# Side-chain replacements in a nanobody against a hemerythrin-like protein

The nanobody (VHH) covers a helical surface of a hemerythrin-like domain-containing protein from Aquisalimonas sp. 2447, where a hydrophobic patch is bordered by arginines and a few acidic residues. All structures and binding effects described here are computed, not measured.

Target sequence: MADLTDKMRLERCRIIRLLDLQLGSRPGTSEWNDGLNQLERIVERQFAREDDLVLGARCAPNGQGYVRDLYTQVAELRGRVPRLFSEARASNPDMAFMGYLRLSVTLRRWADFLERGI

Starting nanobody: QVQLQESGGGLVQPGGSLRLSCAASGFTGYLIAAGWFRQAPGKEREFVAASNPAYGILNYADSVKGRFTISTDNAKNTVYLQMNSLNSGDTAVYYCAADFLPRGGSYGSNDKLYWGQGTQVTVSS

Predicted structure:
């Protein structure tokens, strides 16, 4: 079994690949929205799993400071995500694409920040 | 406090070229996305181009593909739109739009799209 940290990294990579695959459909269509609905469920599940990991580290006597600071910065990126999913489902295809672009970059930044600490 | 300032518009003959610039000021942080929109008289604002070159995401409206190129200079916090082979259908006010994630984690307002005041492009035959 991969350890928990490796599993978290692989799932974030999967989310980034799914963002790329989303572009195989046209913004503003039912196909596009179905893809976003599925992606949103995957993202929400991964956020919940990472909350469990971060909560455990916050309780550890010798690991709190770095993980708490990292989680705070990550939480700001994550706080944008629900609204951006809603914007990416806009009926106007140009606004849906702008929402998707903002969502995609936000999730990529979230993944980069957790993987590289930057 | 974030301000976007477009420049480079003007009058051009059909078949000509222009380069628009959009400079961001009053902000430090991460550029999430940048784009160009346009609005012709009596028409709705329409998408032209969008990018984030850090992650290689690009899109163009069908009406401008092959003629327009969006690019960025991250050192100058500037977004460009190179417009070639212009025709009368490109006459519009061009608006820059950008999304920034502020350094230091400002809440609420840090997830909105910022807009410039626009620059006029006129293609006269």
């Amino acid at each position: 079994m991969a350890d928990l940290t490796d599993k978290m990294r692989l799932e974030r990579c999967r989310i980034i690949r799914l963002l790329d695959l989303q572009l195989g459909s046209r913004p503003g269509t039912s196909e596009w929205n179905d893809g976003l609905n599925q992606l949103e469920r995957i993202v929400e599940r991964q956020f919940a799993r990472e909350d469990d990991l971060v909560l455990g580290a916050r309780c550890a006597p010798n690991g709190q400071g770095y993980v708490r600071d990292l989680y705070t910065q990550v939480a700001e990126l994550r706080g944008r995500v629900p609204r951006l999913f809603s914007e990416a489902r806009a009926s106007n295809p140009d606004m849906a694409f702008m929402g998707y672009l903002r969502l995609s970059v936000t999730l990529r930044r979230w993944a980069d920040f957790l993987e590289r600490g930057i | 406090q974030v301000q976007l300032q477009e420049s480079g518009g003007g009058l051009v003959q059909p078949g000509g070229s222009l380069r628009l610039s959009c400079a961001a000021s009053g902000f430090t942080g991460y550029l999430i996305a940048a784009g160009w929109f346009r609005q012709a008289p009596g028409k709705e604002r329409e998408f032209v181009a969008a990018s984030n070159p850090a992650y290689g995401i690009l899109n163009y409206a069908d009406s401008v593909k092959g003629r327009f190129t969006i690019s960025t200079d991250n050192a100058k916090n500037t977004v460009y739109l190179q417009m070639n082979s212009l025709n009368s259908g490109d006459t519009a006010v061009y608006y820059c739009a950008a999304d920034f994630l502020p350094r230091g984690g400002s809440y609420g307002s840090n997830d909105k799209l910022y807009w410039g005041q626009g620059t006029q492009v006129t293609v006269s035959s």

Residues are numbered sequentially along each chain, without an antibody numbering scheme. Each variant is built from and compared with the template, the best design up to that point. Replacements are always in the binder.

## 1. Leu101→Asp

Leu101→Asp in CDR3 gives a much poorer predicted binder. The leucine packs against target Leu77, whereas the variant cannot be placed reliably on the target. In this template, a carboxylate may be a poor substitute for that nonpolar contact.

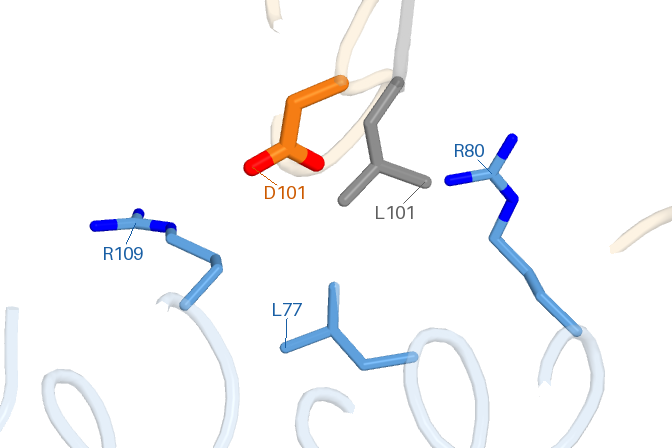
Binder Leu101→Asp is shown near target Leu77, Arg80 and Arg109, with the old side chain gray, the new one orange and target residues blue. Only one of the repeated predictions is pictured each time, with dashes for its possible hydrogen bonds; the discussion ignores those that don't recur across predictions.

## 2. Tyr55→Asn, Asn59→Ile, Asn110→Glu

With Tyr55→Asn, Asn59→Ile and Asn110→Glu, predicted binding is far weaker. In CDR2, Tyr55 lies against target Val105 and Arg108 and hydrogen-bonds to Asp112, while Asn59 meets target Phe97. Asn110 in CDR3 has no lasting contact. Losing the tyrosine's reach could matter, but the variant's pose is uncertain and the three effects cannot be separated.

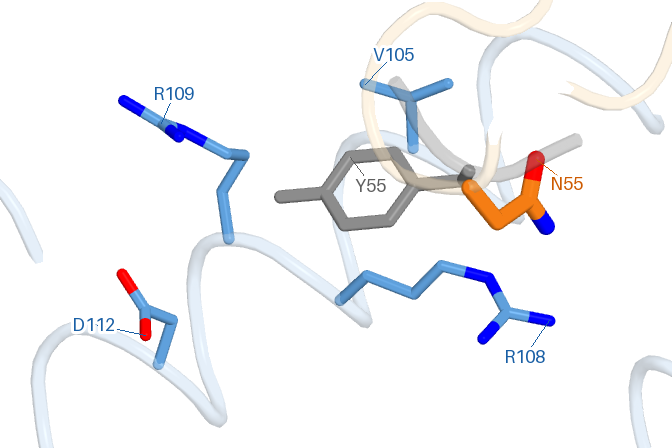
Binder Tyr55→Asn is shown with target Val105, Arg108, Arg109 and Asp112.

## 3. Tyr30→Val, Ala50→Leu, Gly105→His

Together, Tyr30→Val, Ala50→Leu and Gly105→His are predicted to diminish binding sharply. Tyr30 in CDR1 packs against and hydrogen-bonds to target Arg109, Ala50 in CDR2 rests on target Phe97, and Gly105 in CDR3 only grazes target Glu76. Valine cannot form that hydrogen bond, and leucine may crowd Phe97, although no dependable model confirms either explanation.

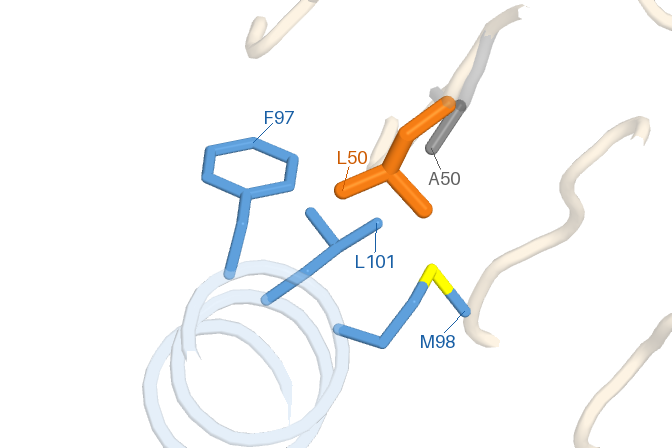
Binder Ala50→Leu is shown with target Phe97, Met98 and Leu101.

## 4. Asn52→Ala, Asp99→Glu, Gly105→Val

The variant carrying Asn52→Ala, Asp99→Glu and Gly105→Val is markedly inferior by the score. Asn52 in CDR2 contacts target Val105, and Asp99 in CDR3 forms salt bridges with target Arg80 and Arg102. Glutamate keeps the charge, but its extra methylene could misalign both bridges. With no clear binding mode, the shortened residue 52 and the loss of a flexible glycine remain possible causes too.

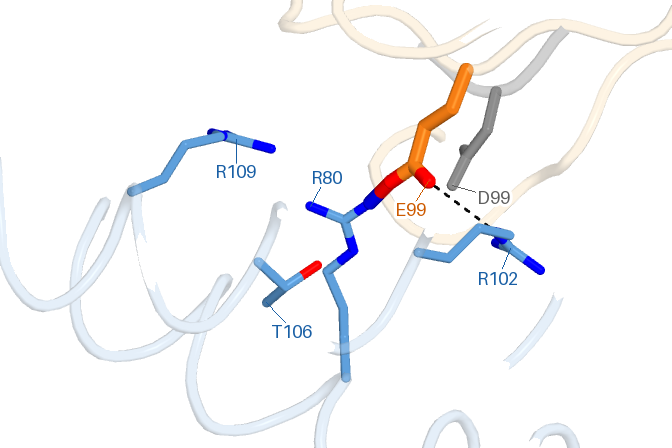
Binder Asp99→Glu is shown with target Arg80, Arg102 and Arg109.

## 5. Asn52→Trp

On its own, Asn52→Trp makes the modelled interaction much weaker. The small asparagine fits against target Val105, and the tryptophan variant finds no convincing placement. The indole is probably too bulky for this space.

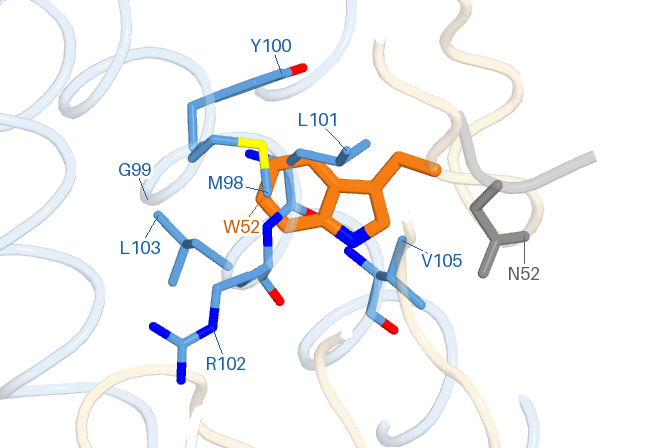
Binder Asn52→Trp is shown with target Leu101, Arg102 and Val105.

## 6. Leu113→Lys

Predicted binding is far weaker after Leu113→Lys in CDR3. The leucine packs against target Met98 in the hydrophobic patch. The variant's geometry is unresolved, but lysine would plausibly bring a positive charge onto a nonpolar surface, close to target Arg102.

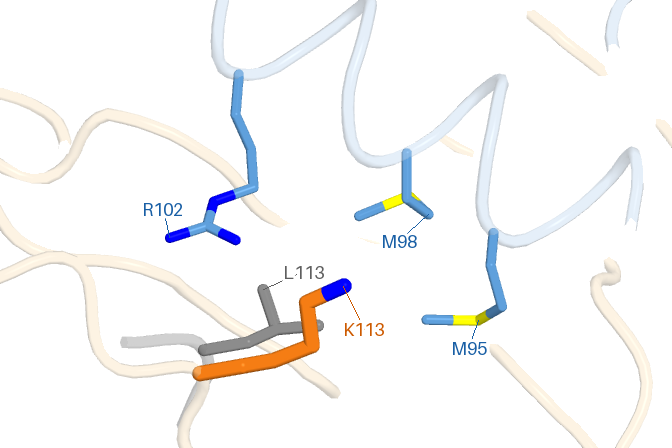
Binder Leu113→Lys is shown with target Met95, Met98 and Arg102.

## 7. Ala33→Gly, Tyr55→Trp, Gly105→Ala

Combining Ala33→Gly, Tyr55→Trp and Gly105→Ala yields a much poorer predicted binder. Glycine removes the CDR1 methyl group that touches target Leu101, tryptophan lacks the tyrosine hydroxyl suited to target Asp112, and alanine may stiffen CDR3. No trustworthy pose emerges to distinguish these possibilities.

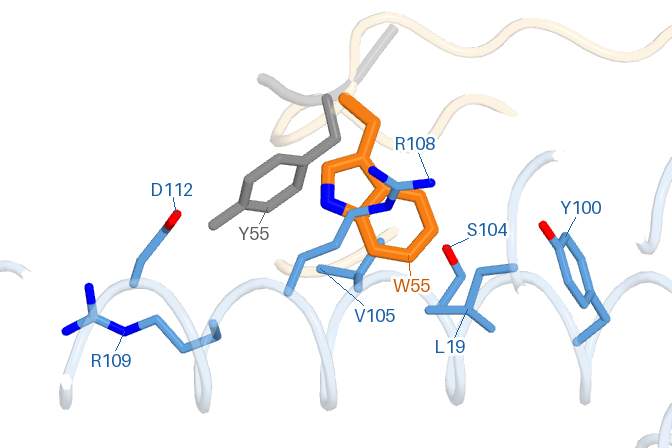
Binder Tyr55→Trp is shown with target Ser104, Val105, Arg108 and Asp112.

## 8. Leu31→Ile, Ala54→Glu, Tyr55→Asp

With Leu31→Ile, Ala54→Glu and Tyr55→Asp, the modelled interaction gets stronger. Residue 31 in CDR1 has no persistent contact in either form. Ala54 in CDR2 also has none, but Glu54 forms a salt bridge with target Arg109. Asp55 gives up the tyrosine's contacts with target Val105 and Asp112, gaining a hydrogen bond to Ser104 and a salt bridge with Arg108.

Elsewhere, binder Tyr107 settles against target Arg80, while binder Leu101 leaves target Leu77, and binder Ile32 and the Asp111 backbone lose contacts with target Arg102. Pairing two acids with neighboring arginines probably outweighs these losses, though no replacement is tested alone. This variant becomes the template.

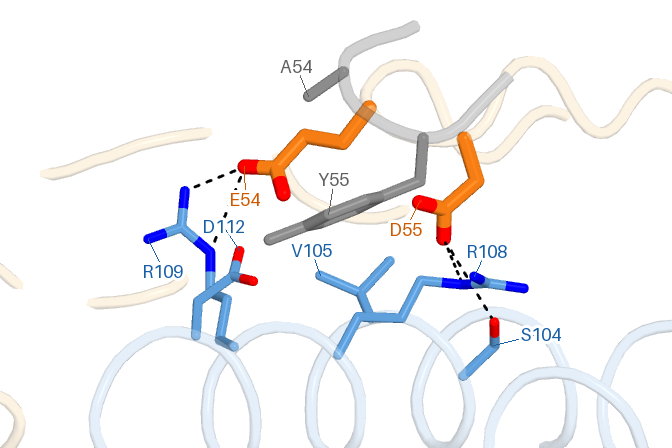
Binder Tyr55→Asp and Ala54→Glu are shown with target Ser104, Arg108, Arg109 and Asp112.

## 9. Ala50→Leu, Leu101→Asp, Tyr107→Phe

The set Ala50→Leu, Leu101→Asp and Tyr107→Phe is greatly inferior by the score. In the template, Ala50 touches target Phe97, Leu101 now lies against target Arg109, and Tyr107 in CDR3 packs against and hydrogen-bonds to target Arg80. The variant docks ambiguously. Crowding by Leu50 would fit both this result and variant 3, but the two CDR3 changes may also contribute.

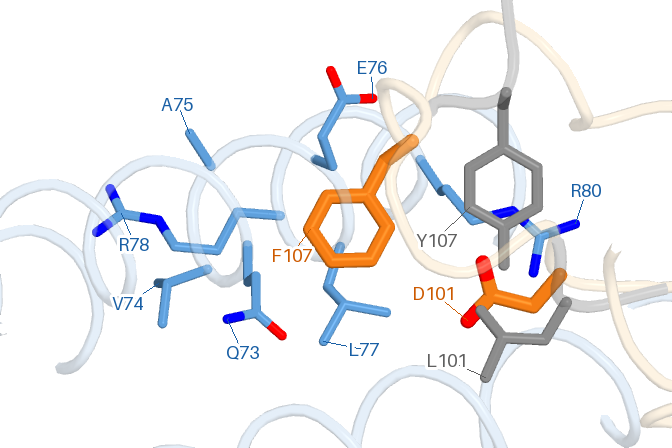
Binder Tyr107→Phe and Leu101→Asp are shown with target Glu76, Leu77 and Arg80.

## 10. Asp111→Asn

Asp111→Asn in CDR3 is predicted to boost binding. The aspartate forms salt bridges with target Arg80, Arg83 and Arg102. Asparagine instead hydrogen-bonds to Arg102 and the Arg80 backbone, retaining the packing against Arg80 and its own backbone bond to Arg83. Binder Leu101 also gains contact with target Arg80. A neutral amide, able to donate as well as accept hydrogen bonds, may be cheaper to bury here than a carboxylate. Asn111 is carried forward.

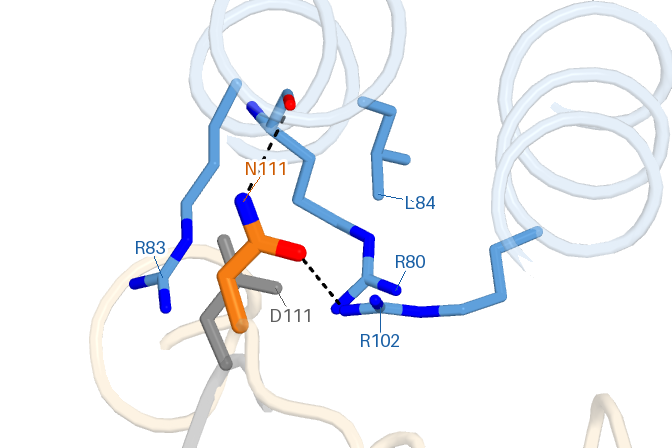
Binder Asp111→Asn is shown with target Arg80, Arg83 and Arg102.

## 11. Asn59→Phe, Leu101→Glu, Leu113→Gln

Asn59→Phe, Leu101→Glu and Leu113→Gln leave predicted binding much weaker. The template's Asn59 meets target Phe97, its Leu101 lies against target Arg80 and Arg109, and its Leu113 covers target Met98 and Arg102. The variant has no well-defined pose. As in variant 6, a polar residue at 113 may suit Met98 poorly, although it is not isolated here.

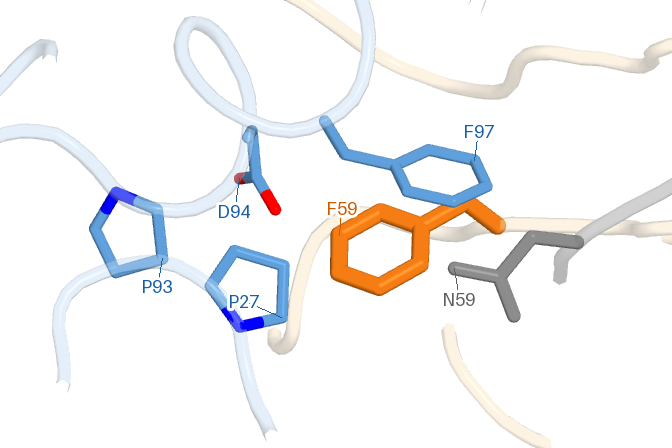
Binder Asn59→Phe is shown with target Asp94 and Phe97.

## 12. Tyr107→Lys

Tyr107→Lys produces a better predicted binder. In this template the tyrosine packs against target Glu76 and Leu77, with a backbone hydrogen bond to Arg80. Lysine makes no consistent target contact, and framework Phe37 loses contact with target Met95. These contacts do not explain the gain. Lys107 joins the template.

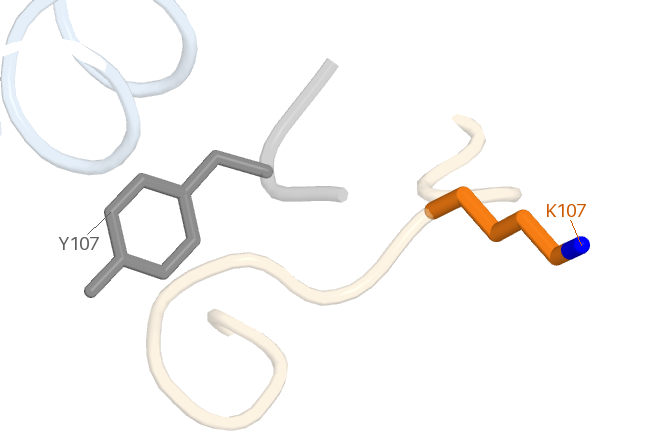
Binder Tyr107→Lys is shown, with no target residue near enough to be drawn.

## 13. Ile32→Phe, Glu54→Gln, Phe100→Thr

After Ile32→Phe, Glu54→Gln and Phe100→Thr, the modelled interaction gets far weaker. Ile32 in CDR1 packs against target Val105, Glu54 pairs with target Arg109, and Phe100 in CDR3 just brushes target Arg80. Glutamine cannot keep the salt bridge, phenylalanine may overfill the space beside Val105, and threonine could reshape CDR3. The variant's placement is too uncertain to apportion the loss.

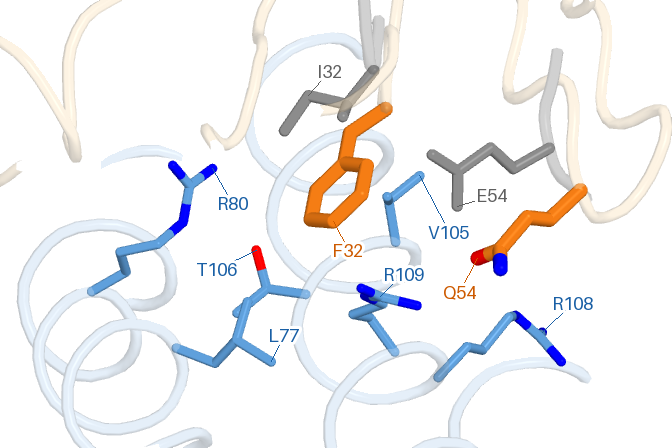
Binder Ile32→Phe and Glu54→Gln are shown with target Val105, Arg108 and Arg109.

## 14. Asp99→Glu, Leu101→Ala, Asn111→Gly

Asp99→Glu, Leu101→Ala and Asn111→Gly are jointly predicted to diminish binding greatly. All three original residues engage target Arg80. Asp99 and Asn111 also bond to target Arg102, while Leu101 reaches target Leu77 and Arg109. No reliable complex is obtained, but lengthening one side chain and truncating two probably disrupts this shared network.

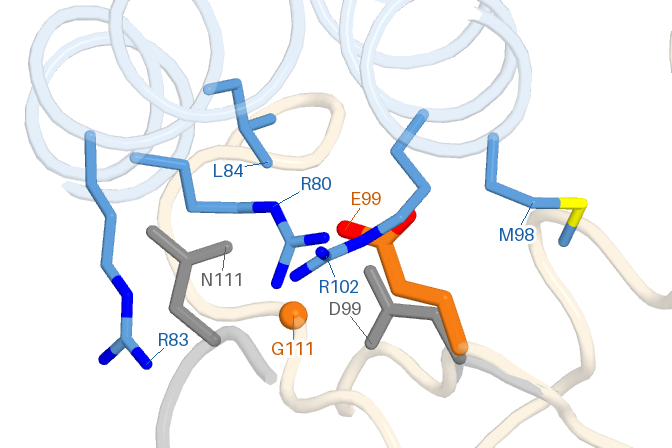
Binder Asn111→Gly and Asp99→Glu are shown with target Arg80, Arg83 and Arg102.

## 15. Asn52→Asp, Asp55→Tyr, Leu101→Asp

The variant with Asn52→Asp, Asp55→Tyr and Leu101→Asp is superior by the score. Asp52 still touches target Val105 but loses the asparagine's packing and hydrogen bond with target Leu101. The restored Tyr55 trades the Ser104 hydrogen bond and Arg108 salt bridge for packing across target Val105, Arg108, Arg109 and Asp112, plus a hydrogen bond to Asp112. Asp101 exchanges the leucine's packing for a salt bridge with target Arg109.

Binder Tyr30 and Ile32 also close onto Arg109, and Phe37 regains target Met95, while Asn111 loses hydrogen bonds to target Arg80 and Arg83. The gain may come from enclosing Arg109 more fully, but belongs to the combination. Asp101 also occurs in variants 1 and 9, so its effect appears to depend on its surroundings. All three replacements are kept.

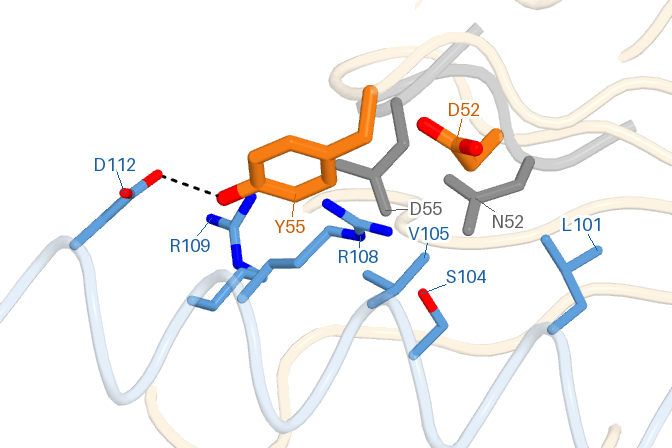
Binder Asp55→Tyr and Asn52→Asp are shown with target Val105, Arg108, Arg109 and Asp112.

## The resulting design

Variant 15 is the best overall and a far better predicted binder than the starting nanobody, with a confidently modelled interface. It carries Leu31→Ile, Asn52→Asp, Ala54→Glu, Leu101→Asp, Tyr107→Lys and Asp111→Asn.

Final sequence: QVQLQESGGGLVQPGGSLRLSCAASGFTGYIIAAGWFRQAPGKEREFVAASDPEYGILNYADSVKGRFTISTDNAKNTVYLQMNSLNSGDTAVYYCAADFDPRGGSKGSNNKLYWGQGTQVTVSS

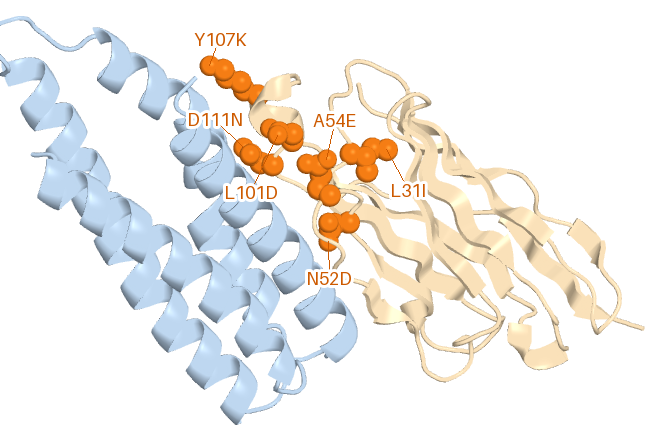
The whole final complex is shown with the target pale blue, the binder pale orange and side chains that differ from the start as orange spheres.

## What the target wants from a binder

The predictions favor close, mostly nonpolar cover of the hydrophobic patch. Binder Ala33 and Ile57 meet target Leu101, Ala50 and Asn59 meet target Phe97, and Phe37, Leu113 and Trp115 cover target Met95 and Met98. Target Val105 takes binder Ile32 and a small residue at 52.

Around the patch, they favor well-placed acids. Binder Asp99 bridges target Arg80 and Arg102, while Glu54 and Asp101 pair with target Arg109. Position 55 accommodates tyrosine reaching target Asp112 or, alongside Glu54, aspartate pairing with target Arg108. Charge matching has limits: neutral asparagine is preferred at 111, and Asp101 is favorable only in the last combination.

The clearest things to avoid are tryptophan at binder position 52 and lysine at 113. Leucine at 50, glutamate at 99 and replacements of binder Gly105 also accompany large predicted losses, though only in combination with other changes.